# Binding an exposed strand of a bacterial phenylacetic acid degradation protein

An exposed β-strand beside a helix poses a mixed chemical problem. Its backbone needs precisely aligned hydrogen-bond partners, nearby hydrophobic side chains need cover, and charged groups must be paired or left in water. The target, a bacterial phenylacetic acid degradation protein, presented such a site to a 91-residue minibinder.

Target sequence: MNSMAETLGYDIVEVSNGRAAISAEPTAAHLNPAGTVHGGLSATLLDSCMGLAVHSTLDKGFGQTTLEFKISLVRAVTPETGLVRAEGSVIFRGRRVSTAEGRLTDTEGRILAHGTTTCLIFEY

Starting binder sequence: HPPERLELRGRSASGAELTFEVERLADDPDAPTPNYVARMRNPGNAFDVEEVFIRLMDLGREYLDPEADDREALRAEIDAVFDEALAAADR

Predicted structure:
């Protein structure tokens, strides 16, 4: 059974105290017919890193699930872009709801995409 | 003394490497939760790193909790998750 991470080829880099980093190297498999990377790769990386950032703040016995997220794609991604890095950071951590933001950058630190998420926190 | 760091390192039969580490950091008085950092290195993306990472991180934070009840049982569970991940890298 393939996971999204295995299917798209992204890797977890680091998670700590309300922050998370995920990386991927875009390949030809991620392209649309016009030769640029589908925005869905960027959306998945941002969704995952923001969700992990929220998860890192949870105590034992709690889970989280995304209620909504939004991204803005601000620079084209291509296989020539090289390694891309998504960094998520919690904005607000309440008892039942948390929000986070994320940024996708290339190896030179240029912004490729950014977004926000709202997650529901629940107890098992 | 309770441990402050856990590091796991392994190599699958096919030669794939996996490392996982988690470290308890100094308390942050403004944070609602204890301060930890976790990292994993999984060259080649041979398996579902997100699910494995979350399980190892959650268990690792419990293992490093100074008030952990049964650290030996937590370690055994951590080792089992890690070994399963290494085995999956060969499939």
């Amino acid at each position: 059974m393939n996971s999204m991470a295995e299917t798209l080829g992204y890797d977890i880099v680091e998670v700590s105290n309300g922050r998370a980093a995920i990386s991927a190297e875009p390949t030809a498999a991620h392209l649309n017919p016009a030769g640029t990377v589908h925005g869905g790769l960027s959306a998945t990386l941002l969704d995952s890193c923001m969700g992990l950032a929220v998860h890192s703040t949870l105590d034992k016995g709690f889970g989280q699930t995304t209620l909504e997220f939004k991204i803005s794609l601000v620079r084209a991604v291509t296989p020539e872009t090289g390694l891309v890095r998504a960094e998520g950071s919690v904005i607000f951590r309440g008892r039942r709801v948390s929000t986070a933001e994320g940024r996708l950058t290339d190896t030179e630190g240029r912004i490729l995409a950014h977004g926000t998420t709202t997650c529901l926190i629940f107890e098992y | 003394h309770p441990p402050e760091r856990l590091e796991l390192r392994g190599r699958s039969a096919s030669g794939a490497e996996l490392t996982f580490e988690v470290e308890r950091l100094a308390d942050d008085p403004d944070a609602p939760t204890p301060n930890y950092v976790a990292r994993m290195r999984n060259p080649g993306n041979a398996f579902d790193v997100e699910e494995v990472f979350i399980r190892l991180m959650d268990l690792g934070r419990e293992y490093l909790d100074p008030e952990a009840d049964d650290r030996e049982a937590l370690r055994a569970e951590i080792d089992a998750v890690f070994d399963e991940a290494l085995a999956a890298a060969d499939r």

All structures and binding outcomes were computational predictions, and none was measured in an assay. A script chose the substitutions, and each variant was built from and compared with the running best. Residues belong to the binder unless identified as the target's.

## The pairing strand and its neighbours

Variant 1 introduced R39→M and F53→I, and the result was a decline in predicted binding. On strand 3, methionine still lay against target E14 but could not form arginine's salt bridge. On helix 1, isoleucine met target I12 and V15 as the larger phenylalanine had. Loss of either charge or bulk could have been responsible, and the starting design remained the running best.

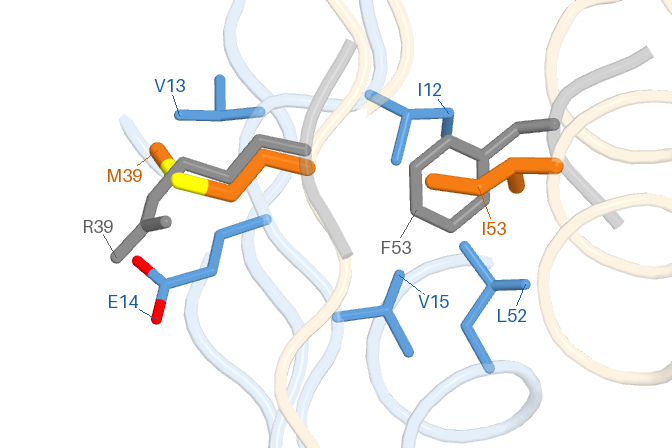
R39→M and F53→I, with old side chains in gray, new ones in orange, and target I12, V13, E14, V15 and L52 in blue. Throughout, dashed lines are the polar contacts of just the one model drawn; the text counts only contacts that most of the models share.

Per the model, P32→T with Y36→F (variant 2) probably raised affinity. F36 kept the backbone hydrogen bond from strand 3 to target N17 and added packing against target V15, S16, N17 and S56. Removing the hydroxyl may have let the ring settle closer, although the loop substitution, which gave up a marginal contact with target R93, was not tested separately. Both were carried forward.

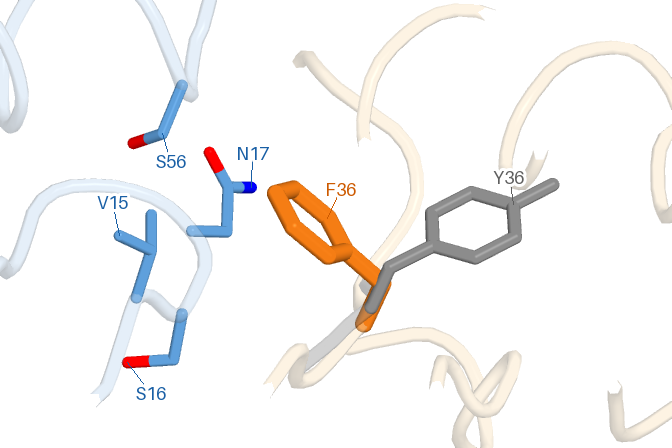
Y36→F beside target V15, S16, N17 and S56.

For variant 3, A38→M with E62→L, the direction of predicted binding was downward. M38 retained backbone pairing with target V15, but nearby F36 lost its packing against target V15, S16 and N17, which suggested crowding along the strand. On helix 1, L62 still touched target K60 but lacked glutamate's salt bridge. Neither substitution was kept.

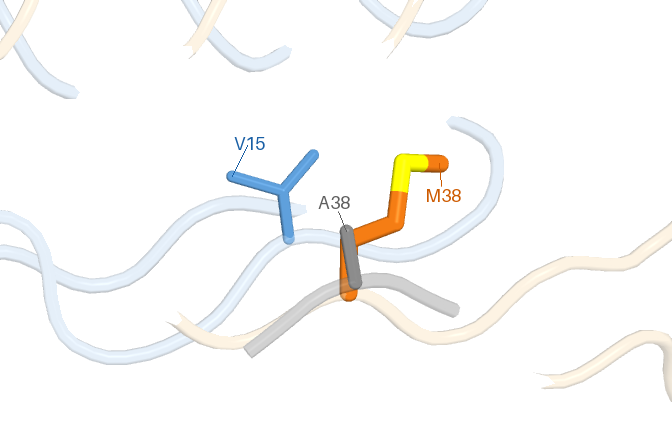
A38→M opposite target V15.

Introducing L18→M and F47→H in variant 4 improved predicted binding. Position 18, on strand 2, had no stable target contact before or after, and the loop histidine lost phenylalanine's faint contact with target E6. The binder shifted, pairing the M40 backbone with target I12 and bonding R39 to the target V13 backbone, while two hydrogen bonds to target N17 disappeared. Any benefit therefore seemed indirect. This became the running best.

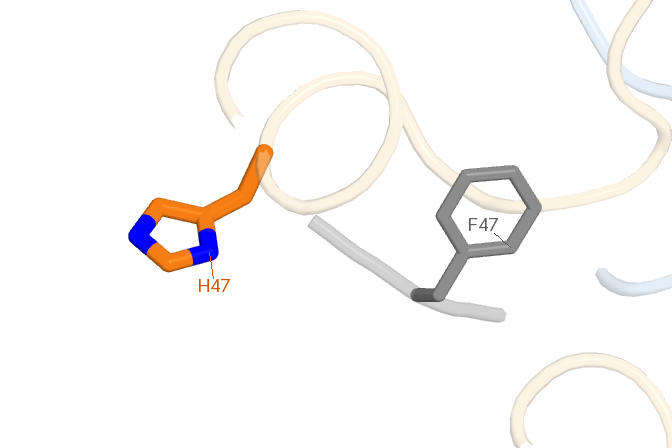
F47→H, with the earlier binder superimposed on the new pose and no target residue near enough to draw.

According to the model, A31→V with N35→P (variant 5) greatly lowered affinity. Both original loop residues had only grazed target N17, and the variant could not be placed reliably on the target. Proline may have distorted the entry to strand 3, but there were no dependable contacts to explain the result. The pair was discarded.

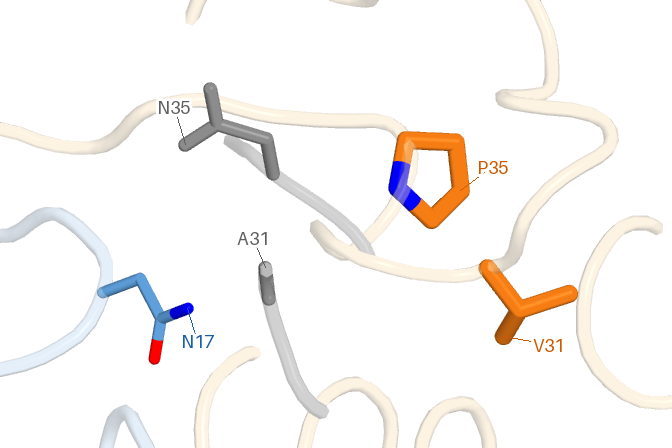
A31→V and N35→P near target N17, with the variant superimposed on the earlier design's pose.

## The face formed by strand 3 and helix 1

With R41→K and R61→I in variant 6, predicted binding moved sharply downward. Loop residue R41 had formed a salt bridge with target D11, and helix residue R61 had hydrogen-bonded to the backbone of target S56 and L58. Neither replacement held a target contact, and the pose shifted. Arginine's reach and multiple donors plausibly mattered at one or both sites, and both arginines stayed.

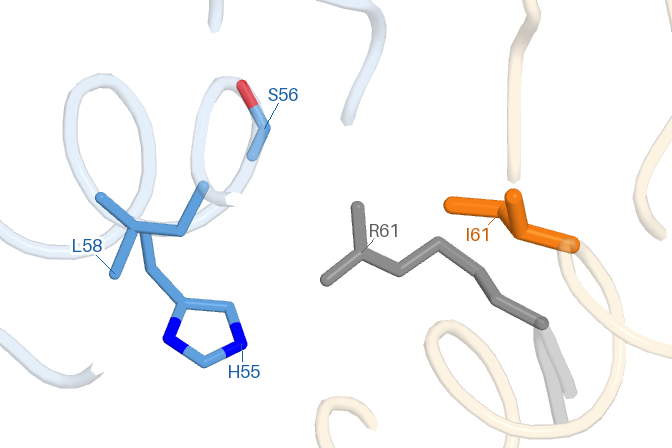
R61→I beside target H55, S56 and L58.

Variant 7 introduced F36→V and I54→L, giving a large decline in predicted binding. The F36 ring had rested against target V15 and S56, whereas valine only brushed target V15 and S16 in a shifted pose. L54 preserved the helix contacts with target L52 and H55. Loss of the ring was thus the likelier cause, though it was not isolated. The running best was unchanged.

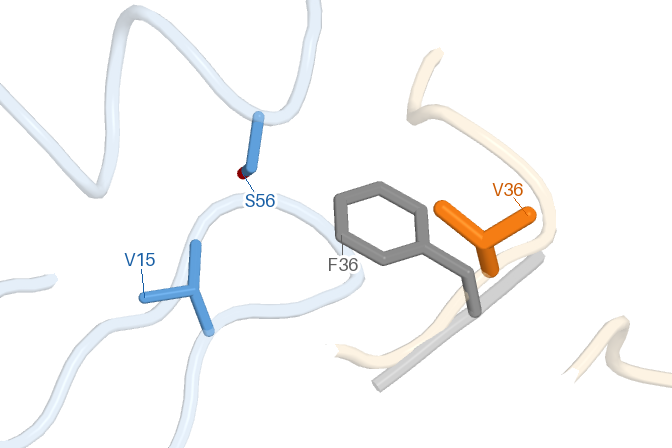
F36→V beside target V15 and S56.

The model indicated that A16→K, M40→Q, V49→P and E51→A (variant 8) probably boosted affinity. M40 had paired with the backbone of target I12; in the new pose, Q40 paired with target V13 and also hydrogen-bonded to the target I12 backbone. A side-chain amide suits an exposed strand edge and may have contributed. P49 gave up valine's packing against target Y10 and I12, while positions 16 and 51 had no lasting target contacts. All four were carried forward.

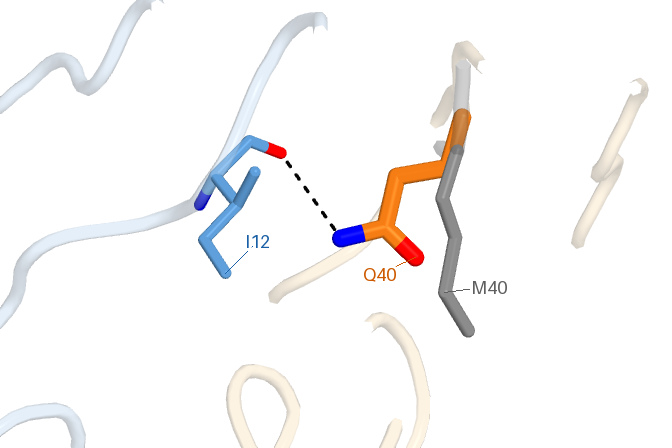
M40→Q beside target I12, with the earlier binder superimposed on the new pose.

For V37→M with Q40→Y (variant 9), the predicted direction was downward. V37 had packed against target E14 and S16, but methionine only skimmed target V15 and S16. Tyrosine lost both of glutamine's hydrogen bonds to target I12 and V13. The larger side chains apparently fitted the paired strands less well, and neither was retained.

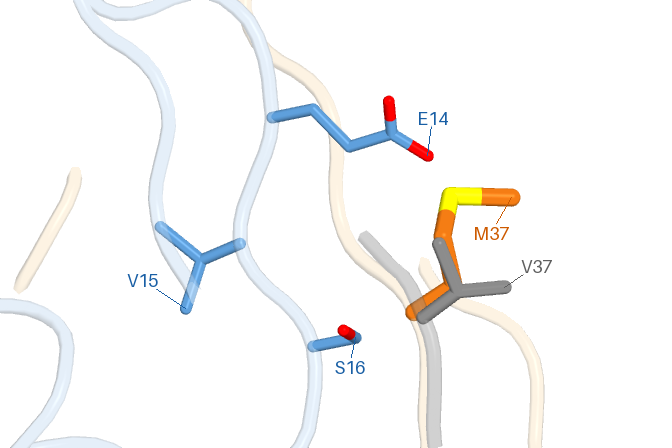
V37→M beside target E14, V15 and S16.

## Strand 3 and its flanking loops

Introducing A26→P and D48→I in variant 10 produced an improvement in predicted binding. Position 26 had no persistent target contact in either form. D48 had hydrogen-bonded to target S3 and E6, whereas I48 scarcely reached target D11. Its neighbour H47, however, exchanged a bond to target E6 for packing and a hydrogen bond with target D11. That rearrangement, or loop stiffening by proline, may have helped. Both substitutions entered the running best.

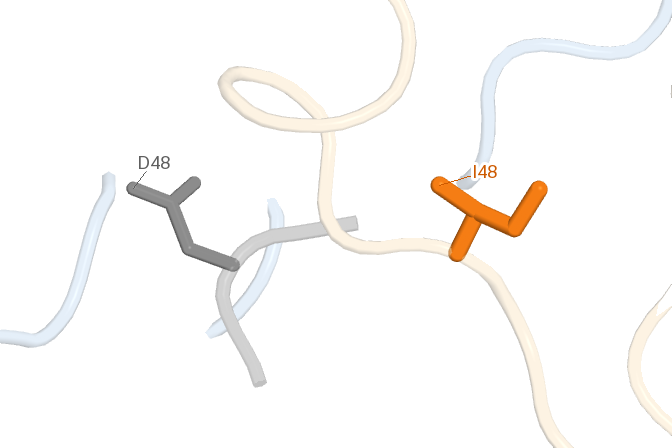
D48→I, with the earlier binder overlaid on the new pose and no target residue within drawing distance.

Per the model, A31→L, T32→P, H47→F and A73→R (variant 11) left affinity about the same. Previously marginal loop contacts became packing, with L31 against target N17, T57 and R93, and P32 against target R93. F47 still touched target D11 but lost the hydrogen bond, and position 73 on helix 2 remained outside the interface. Gains and losses may have cancelled, and the variant was not adopted.

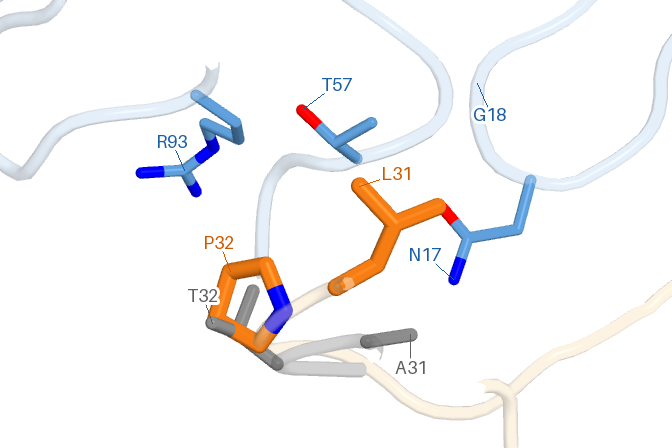
A31→L and T32→P beside target N17, G18, T57 and R93.

For variant 12, A31→L with T33→G, predicted binding moved upward. Leucine packed against target N17, which alanine had hardly reached. Glycine surrendered threonine's hydrogen bonds to that residue, but T32 gained a backbone bond to it and packed against target R93. Glycine's flexibility may have allowed the loop to reseat alongside the leucine. The pair was carried forward.

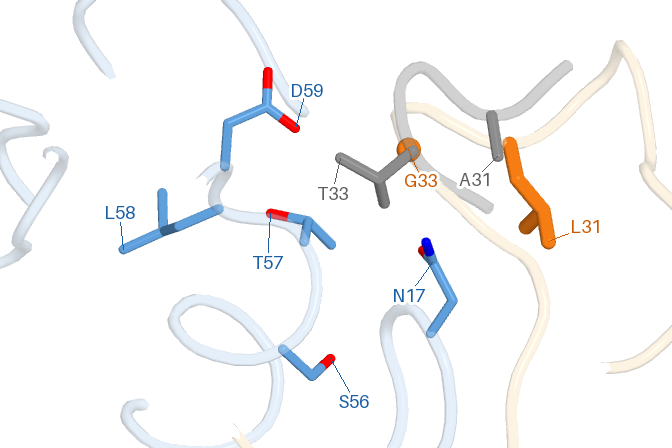
A31→L and T33→G with target N17, S56, T57, L58 and D59.

Variant 13 introduced A38→Y and H47→Y, and predicted binding fell steeply. Y38 kept backbone pairing with target V15 and added packing there, but F36 lost contact with target V15 and S16. As with methionine earlier, bulk at position 38 appeared to displace the ring. Y47 also lacked histidine's hydrogen bond to target D11, so the cause may have been shared. Both were discarded.

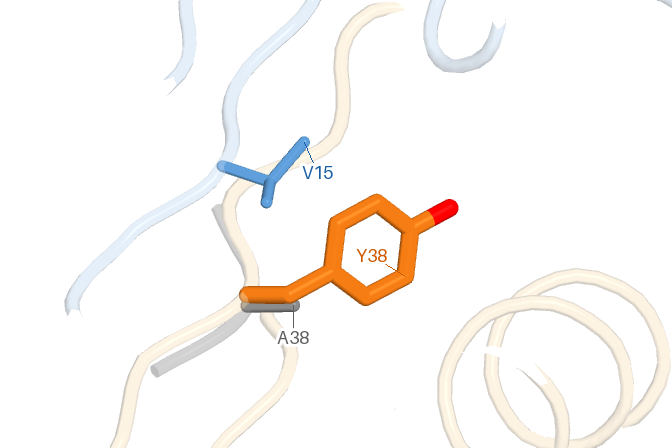
A38→Y opposite target V15.

The model suggested that T32→W with R39→N (variant 14) did not appreciably alter affinity. Tryptophan kept threonine's contacts with target N17 and R93 and extended over target G18, T57 and V90. Asparagine remained against target E14 without a salt bridge. The added surface may have offset the lost charge pair, or neither may have mattered much. The running best stood.

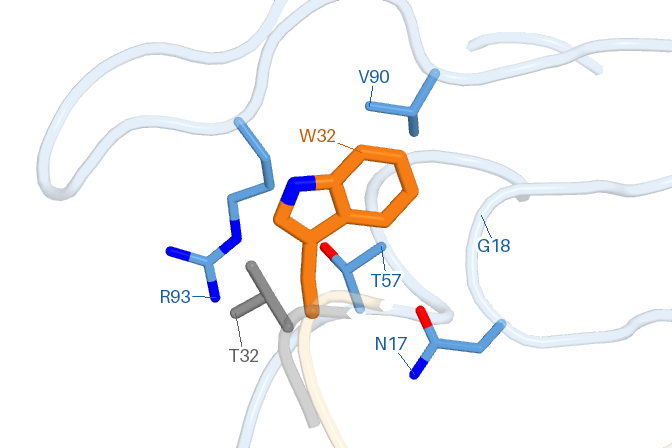
T32→W among target N17, G18, T57, V90 and R93.

## Helix 1 and the surrounding contacts

With I54→L and R61→H in variant 15, the direction of predicted binding was downward. I54 had touched target I12, L52 and H55, but leucine retained only the first. The shorter histidine lost arginine's hydrogen bond to the target S56 backbone. Either substitution could have loosened the contact between the helices, and neither was kept.

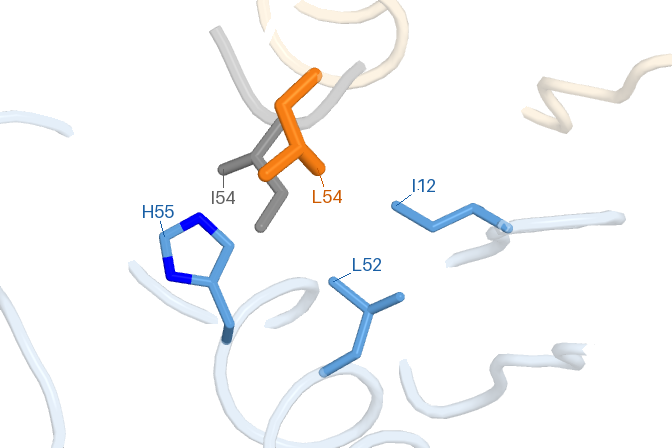
I54→L beside target I12, L52 and H55.

Introducing L31→V, R39→K, E50→V and E62→I in variant 16 brought a decline in predicted binding. V31 still met target N17, and V50 added target Y10 and D11 to glutamate's contacts with target A5 and I12. K39 and I62 stayed against target E14 and K60, respectively, but both salt bridges vanished, even though lysine preserved the positive charge. The extra packing seemingly did not compensate, and the variant was dropped.

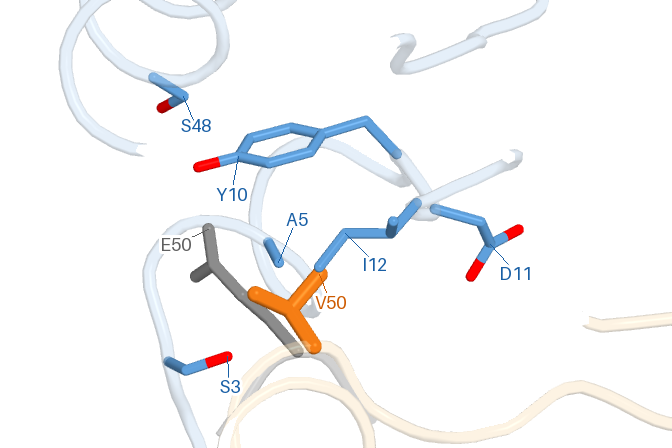
E50→V with target S3, A5, Y10, D11, I12 and S48.

Per the model, L31→V, F36→I, Q40→L and E50→H (variant 17) lowered affinity by a large margin. Isoleucine made only glancing contacts where the F36 ring had packed, echoing valine at this position. L40 kept backbone pairing with target V13 but lost the bond to target I12. V31 retained contact with target N17, and H50 added target Y10. The losses at positions 36 and 40 offered the most plausible explanation, and none of the four was retained.

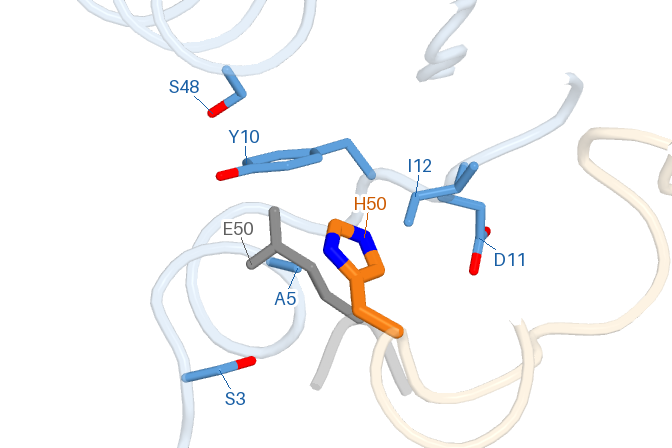
E50→H with target S3, A5, Y10, D11, I12 and S48.

For L31→F, T32→I, D58→A and E62→D (variant 18), predicted binding moved downward. The two loop positions kept their contacts, and F31 added target G18. On helix 1, alanine removed the hydrogen bond to target H55, which also lost its contact with I54. D62 preserved the salt bridge to target K60 but not the packing. The cost probably arose along the helix, and the running best was unchanged.

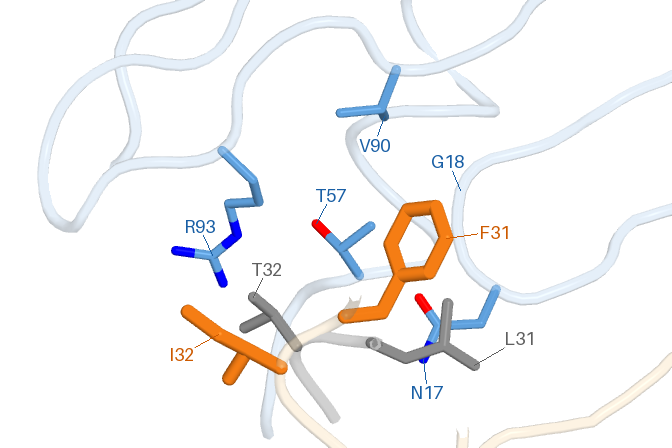
L31→F and T32→I beside target N17, G18, T57, V90 and R93.

## The whole interface

Variant 12 was the best design overall, with a confidently modelled interface and far better predicted binding than the starting design. It carried A16→K, L18→M, A26→P, A31→L, P32→T, T33→G, Y36→F, M40→Q, F47→H, D48→I, V49→P and E51→A.

Final binder sequence: HPPERLELRGRSASGKEMTFEVERLPDDPDLTGPNFVARQRNPGNAHIPEAVFIRLMDLGREYLDPEADDREALRAEIDAVFDEALAAADR

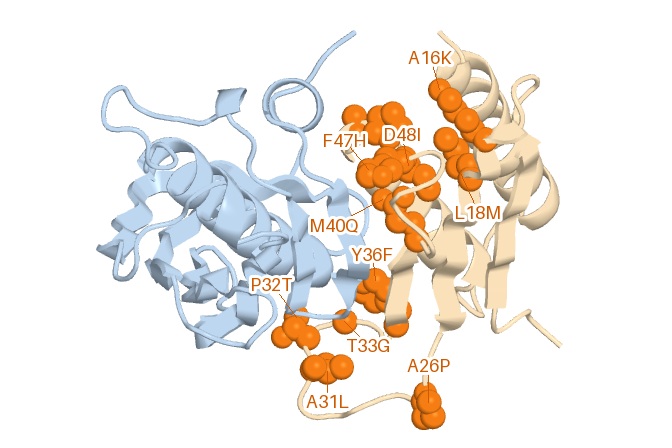
The final complex, with the target in pale blue, the binder in pale orange and side chains that differ from the start as orange spheres.

Because substitutions always came in groups, preferences at single positions were inferences. The predictions favored a binder strand paired with the backbone of target V13 and V15, carrying phenylalanine at 36, a compact valine at 37, a small residue at 38 and a hydrogen-bonding glutamine at 40. Beside it, they favored a hydrophobic helix face, with F53, I54 and M57 together covering target I12, V15, L52 and H55.

Around that core, the favored design supplied polar partners: R39 for target E14, H47 for target D11, D58 for target H55, R61 for the target S56 backbone and E62 for target K60. The polar interactions at 39 and 47 could be lost without predicted cost in variants that also gained loop packing. Near target N17, leucine at 31 together with glycine at 33 was favored, while variants with aromatic residues at 31 or 32 brought no net gain.

The predictions argued against β-branched aliphatic residues at 36, bulk at 38, loss of the amide at 40, and shorter or uncharged replacements at 61 and 62. They also disfavored proline at 35, at least together with valine at 31.